The binder covers a long, largely hydrophobic surface of a cyanobacterial HU family DNA-binding protein, running from the N-terminal helices across a β-sheet to the C-terminal helix. It is a 64-residue minibinder made of two helices joined by a loop.

Target sequence: MNRAELISEIAELTGQPKTIVSETISTFLHTITGAISKGEKVTLVGFGTFERRNRQARTGRNPRTLAPLRIPSSRVPAFRAGQELKDIVNGSMRQKAFASQTKSSSKPAVKSAKKTSKASKGRKR

Starting binder: SKKTEIVTLKVMAFLLEEFIDFLKNELDENDYYDEEDRAEIRASIKELQGIVKKLKRRIRELES

Folding the sequences together gives this model.
Amino acid sequence: MNRAELISEIAELTGQPKTIVSETISTFLHTITGAISKGEKVTLVGFGTFERRNRQARTGRNPRTLAPLRIPSSRVPAFRAGQELKDIVNGSMRQKAFASQTKSSSKPAVKSAKKTSKASKGRKR
Amino acid sequence: SKKTEIVTLKVMAFLLEEFIDFLKNELDENDYYDEEDRAEIRASIKELQGIVKKLKRRIRELES
């Protein structure tokens, strides 16, 4: 769980020196933090999006008088999980079982097949 | 590989824990959030903590 253990595991998998991996992780974290501070989005495919979400102005109540009042808009930091992360944490399937899921999920019409615009539209001839 | 899958989940949990800490600091350091915004941020923290717990459980399953 700690950072040093994560660095070691990544270095082993990539064949990179631990020092390079450590610098990459530190730079990555600083880049995400900086982007959020600027109000930019950071989208990590297969994981989710770090962003600041605008809260629209709305009618609320004065906490002392309970009278209606307007609440101005604000920007709230947020993370929005992507579909793959949701499947991992909510499904009963492991990622490994996900690879074999084609038999159980039933809908093979995934657009990534050649049916989209290139190979399958009959031009390949 | 199984090792790559485990490391990926560990990275996801690490990033979410860092973001949870960021949200907690926002609550502690900012007084411009009203009670509704604070409730929303606290709900986000709880949701993220739940995701981290599930990720750590999945990691333990893969390591066993």

Every structure and outcome here comes from a prediction, and none from an assay. Each trial changes the working design, the best binder so far, and is compared with it. All substitutions are in the binder.

What does S44N do in the second helix, where the serine makes no lasting contact with the target? It scores above the starting binder and becomes the working design. The asparagine lies against target A78 and hydrogen bonds to the backbone of target F79. Its longer amide side chain probably reaches a strand backbone that serine cannot.

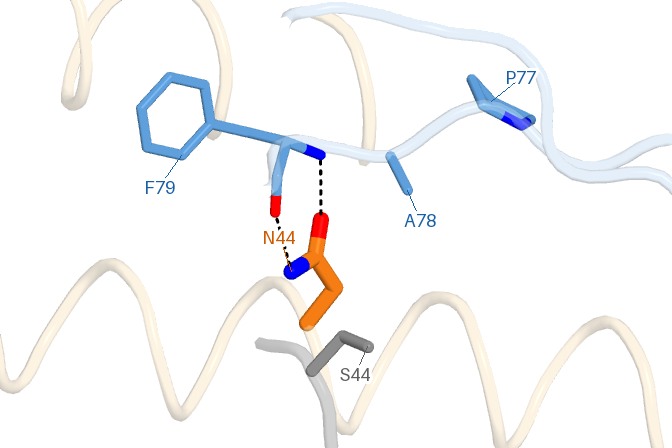
S44N beside target P77, A78 and F79, with the old side chain gray, the new one orange and the target's residues blue. Each close-up shows one of several predicted models, with close polar atoms joined by dashes; some don't hold up in repeat predictions, and the text doesn't count them.

In the first helix, V11 rests against target L6 and I10, so how does V11A fare? The substitution is predicted to be tolerated, though it is not kept. Alanine still meets target L6 but no longer reaches I10, which suggests that the latter contact contributes little.

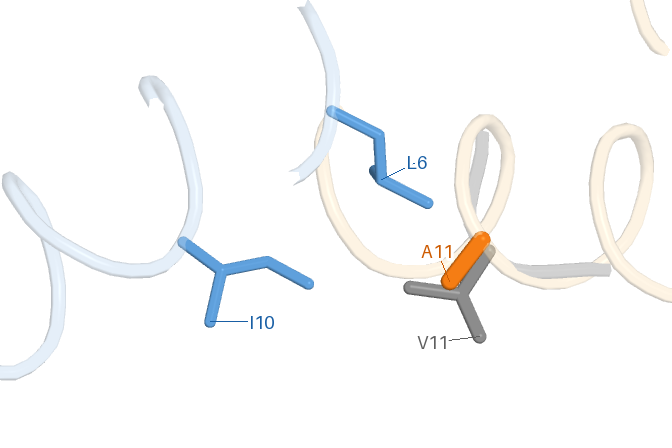
V11A with target L6 and I10.

Binder F19 sits among target I36, F50, A78 and F79, F22 lies on target T33, I36 and P77, and I41 touches target V76. What follows from F19Y/F22M/I41V? The variant scores far below the working design, and the model finds no reliable placement for it. A hydroxyl at position 19 may be hard to bury among nonpolar groups, but the other two substitutions also alter the packing and could share the blame.

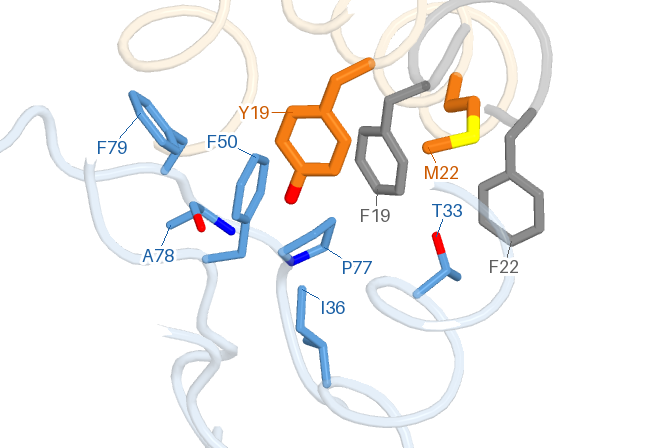
F19Y and F22M with target T33, I36, F50, P77, A78 and F79.

What about F19G/Y33S/L48K, which changes the same phenylalanine, a loop tyrosine on target V76 and a second-helix leucine on target F79? It is predicted to be severely damaging, and the complex becomes too uncertain to describe. Glycine removes the ring and favors helix poorly, serine shortens the loop's reach, and lysine brings charge to an aromatic surface. Any of these could contribute.

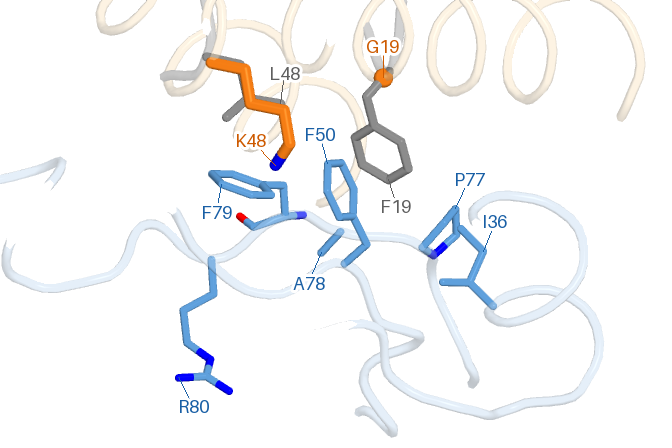
F19G and L48K, laid onto the earlier design's pose, with target I36, F50, P77, A78, F79 and R80.

Binder E17 only grazes target M1, and K54 leans on target V89, while D37 forms a salt bridge with target R55, hydrogen bonds to S74 and touches V76. How does E17L/D37F/K54T compare? It comes out far behind in the prediction, with no dependable binding arrangement. Phenylalanine can make neither of the aspartate's polar interactions, so D37F is a plausible cause, although it is not tested alone.

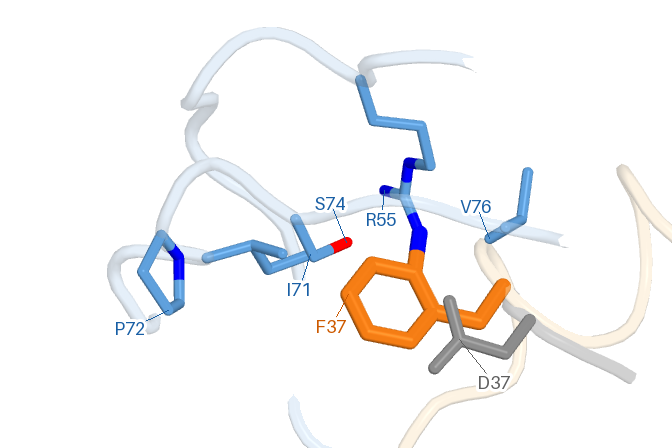
D37F with target R55, I71, P72, S74 and V76.

What happens with V11L/E17D/N44P, which changes the valine on target L6 and I10, the glutamate near target M1 and the asparagine bonded to target F79? This variant scores far below the working design and cannot be placed with confidence. Proline cannot donate the hydrogen bond and tends to break a helix, making it the likeliest suspect. Crowding by the larger leucine is also possible.

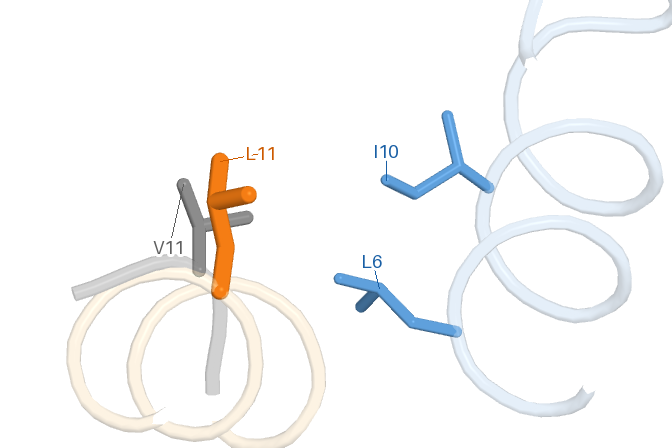
V11L with target L6 and I10.

Binder I51, in the second helix, touches target L85. Does I51L make a difference? The two designs come out level in the prediction, and isoleucine stays for now. Leucine only brushes target A81, L85 and V89, so close packing here seems to matter little.

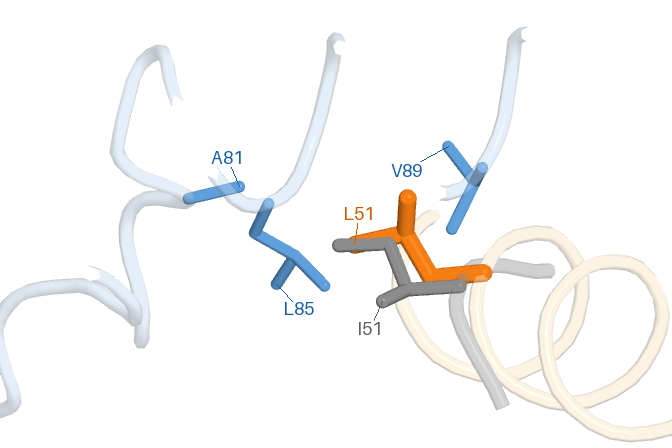
I51L with target A81, L85 and V89.

Binder K10 touches target M1 and pairs with E9, E18 lies against target L29, and N44 bonds to the target's strand. What comes of making all three hydrophobic with K10F/E18F/N44L? The result scores below the working design. The new side chains still meet target M1, L29 and A78, respectively, but position 10 loses its salt bridge and position 44 its hydrogen bond. The extra nonpolar surface apparently fails to repay those losses.

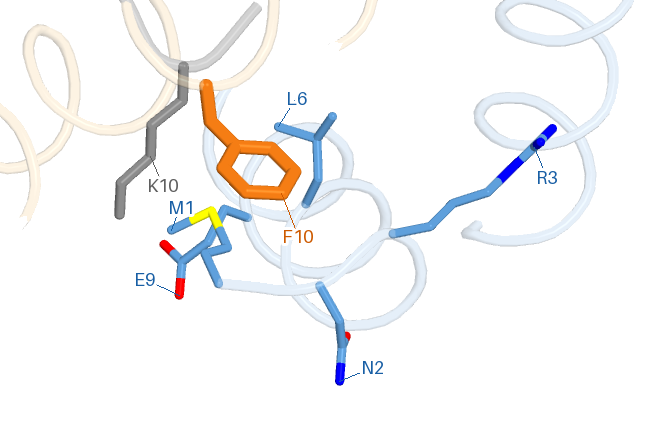
K10F with target M1, N2, R3, L6 and E9.

How does F19L behave alone, in the pocket formed by target I36, F50, A78 and F79? It is predicted to be highly damaging, leaving no trustworthy model of the complex. This time the loss belongs to one position. Leucine is hydrophobic too, so the pocket probably needs the size and flat shape of the phenyl ring.

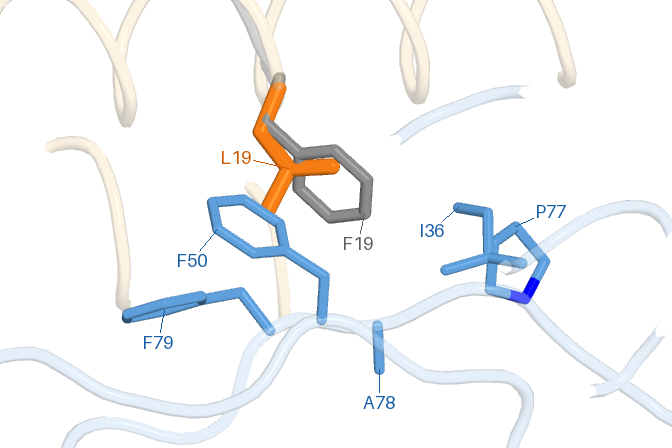
F19L, laid onto the earlier design's pose, with target I36, F50, P77, A78 and F79.

In the binder's loop, Y33 rests on target V76. What is the effect of Y33K? It scores about the same as the working design and is not adopted. Lysine makes no persistent contact with the target, which suggests that the tyrosine's packing is dispensable.

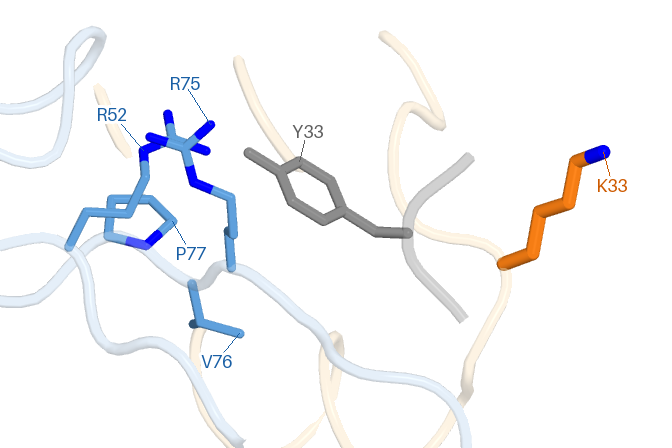
Y33K with target R52, R75, V76 and P77.

Binder L15 lies against target F28 and F47, F22 against target T33, I36 and P77, and I51 against target L85. Where does L15T/F22Y/I51L land? It comes out ahead in the prediction, and all three substitutions enter the working design. Threonine keeps both aromatic partners, tyrosine stays on target T33 and P77, and leucine sits loosely by target A81 and V89. I51L alone made no clear difference, which points toward the other two or the combination. The contacts do not explain the gain.

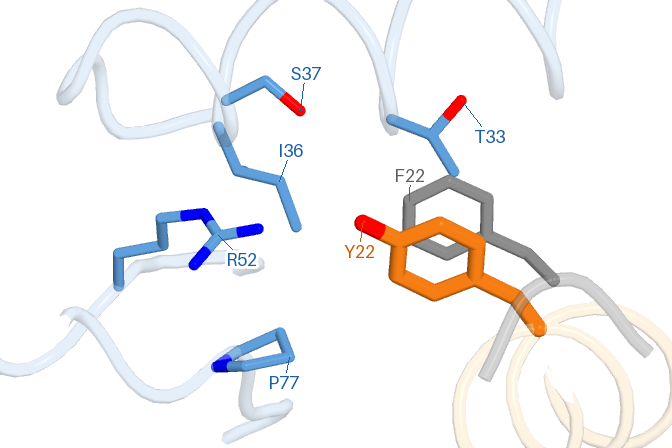
F22Y with target T33, I36, S37, R52 and P77.

Toward the end of the second helix, L55 meets target L85 and V89. What does L55E bring? It is predicted to be damaging. Glutamate touches the same residues, but it sets a carboxylate against nonpolar side chains, probably giving up water without finding a polar partner.

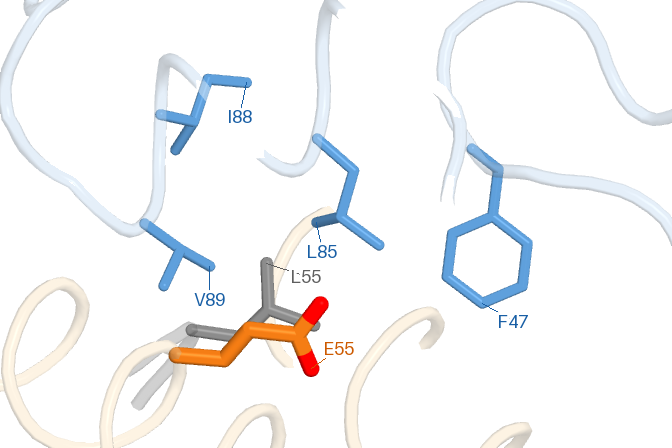
L55E with target F47, L85, I88 and V89.

Binder L16 nestles against target F47 and F79, E40 pairs with target R53 and touches V76, and L51 skims target A81 and V89. How does L16F/E40D/L51N turn out? It scores far below the working design. Phenylalanine keeps the leucine's partners and adds target L85, aspartate retains only faint contact with target R53 and V76, and asparagine just reaches target V89. Crowding at 16, the lost salt bridge at 40 and polarity at 51 are all candidates that this trial cannot separate.

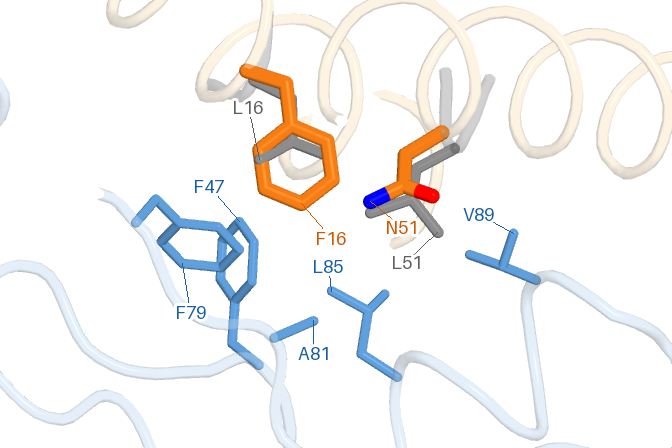
L16F and L51N with target F47, F79, A81, L85 and V89.

What does E40D/K54G/R58Q do, given that the glutamate pairs with target R53, the lysine leans on target V89 and the arginine grazes target I88? The combination is predicted to be advantageous and becomes the working design. Aspartate has no stable target contact, glycine lies lightly by target V89, and glutamine brushes target I88, V89 and G91. Binder R57, itself unchanged, gains a hydrogen bond to the backbone of target V89. Removing two long, positive side chains may let this end of the helix settle better, though no single substitution can take the credit. The salt bridge at 40 appears to be expendable.

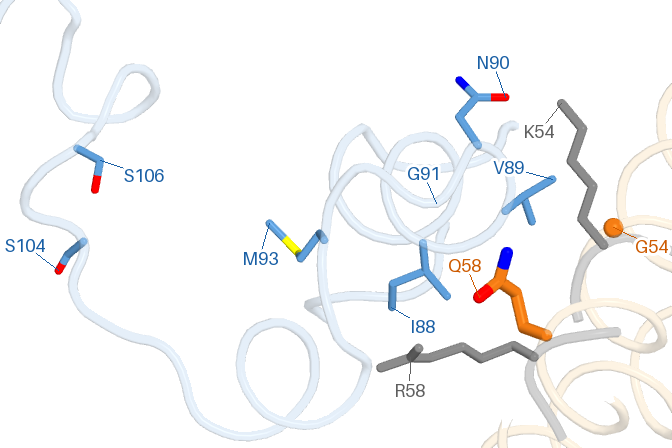
R58Q and K54G with target I88, V89, N90, G91, M93, S104 and S106.

With F19 still among target I36, F50, A78 and F79, how does F19A fare in this working design? It comes out far behind in the prediction. Alanine scarcely reaches target F50, and although some contacts form elsewhere, binder N44 loses its packing on target A78 and binder R57 its hydrogen bond. As with leucine, the likely problem is an underfilled pocket, here with effects that spread along the interface.

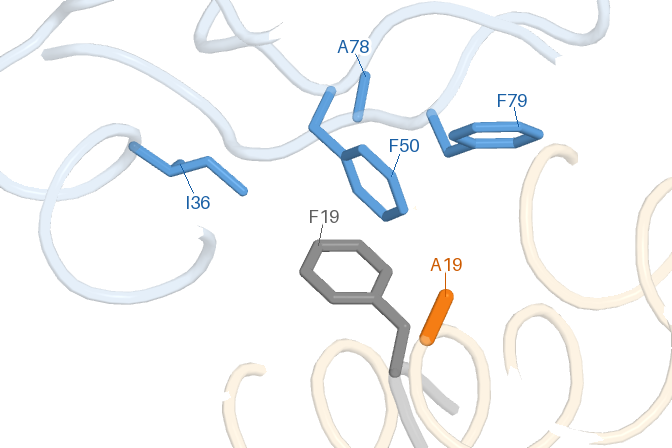
F19A with target I36, F50, A78 and F79.

Binder E5 pairs with target R94 and touches Q95, whereas D21 and E61 have no regular target partners. What results from E5M/D21K/E61L? The set is predicted to be tolerated, and the working design stands. None of the new residues holds a contact with the target. The salt bridge at this edge is probably worth little, as is common for ion pairs exposed to water.

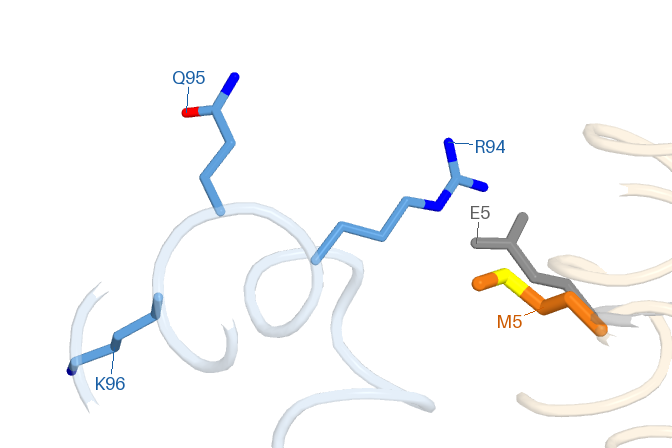
E5M with target R94, Q95 and K96.

Binder K3 just reaches target E12, E36 pairs with target R58, and L48 rests on target F79. Does K3R/E36G/L48V shift the balance? It scores level with the working design and is not carried forward. Arginine forms a salt bridge with target E12 and touches L13, glycine gives up the pairing with target R58, and valine stays on target F79. The gains and losses may cancel, or each may be small.

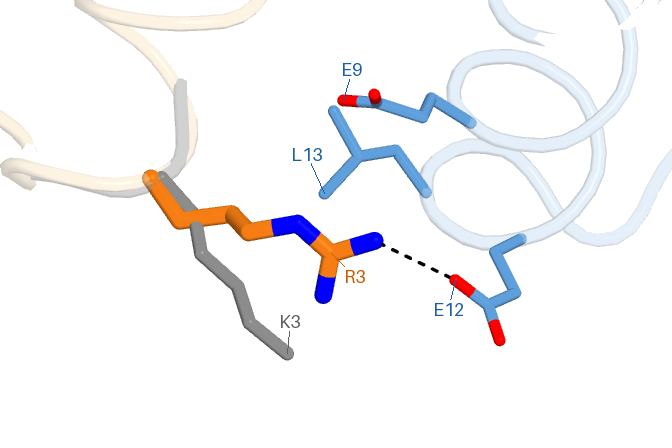
K3R with target E9, E12 and L13.

What does L16F do by itself, where the leucine sits against target F47 and F79? It scores far below the working design. The ring again adds target L85, but binder T15 loses target F47 and binder L55 loses target L85. The larger side chain probably wedges its neighbors away from the surface. It could also account for much of the loss with L16F/E40D/L51N.

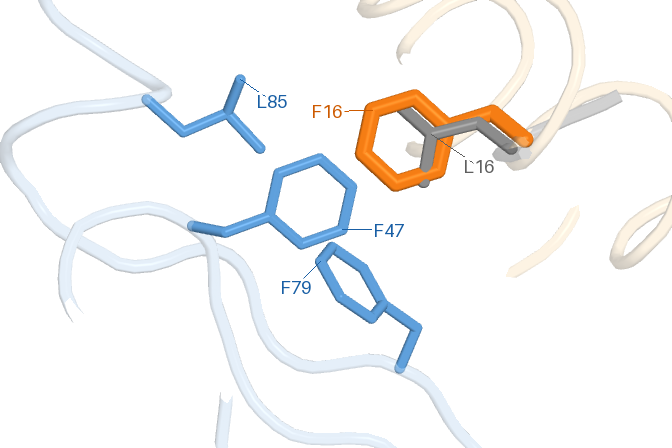
L16F with target F47, F79 and L85.

The best design overall carries L15T/F22Y/E40D/S44N/I51L/K54G/R58Q. It scores far above the starting binder, and its interface is predicted with confidence.

Final binder: SKKTEIVTLKVMAFTLEEFIDYLKNELDENDYYDEEDRADIRANIKELQGLVKGLKRQIRELES

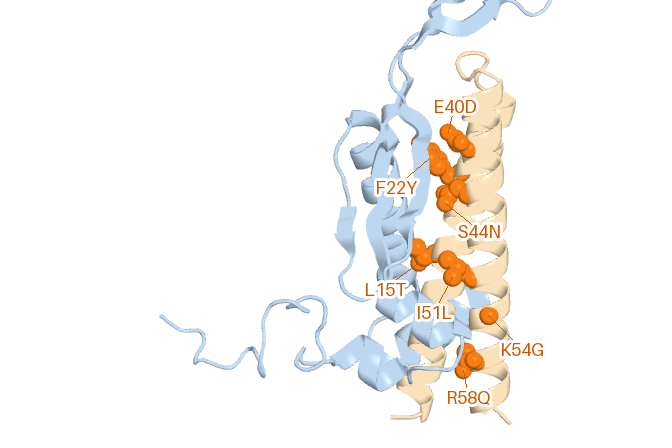
The whole final complex, with the target pale blue, the binder pale orange and the side chains that differ from the start as orange spheres.

The predictions favor a binder with a closely fitted hydrophobic center. Position 19 calls for phenylalanine in the pocket of target I36, F50, A78 and F79, where leucine and alanine both fall far short. Position 16 suits leucine against target F47 and F79, and position 55 favors a nonpolar side chain on target L85 and V89. Around that center, the predictions favor asparagine at 44, bonded to the backbone of target F79. Aspartate at 37, facing target R55 and S74, also seems worth keeping, though it was changed only alongside other residues. T15 and Y22 are supported only as part of one group of substitutions, and D40, G54 and Q58 as another.

There is more freedom at position 33, for alanine at 11, for leucine or isoleucine at 51, and apparently in the outlying salt bridges at 5, 36 and 40. The changes to avoid are shrinking the side chain at 19, putting an aromatic ring at 16 and placing a negative charge at 55, and probably also proline at 44 or hydrophobic replacements for the polar contacts at 37 and 44.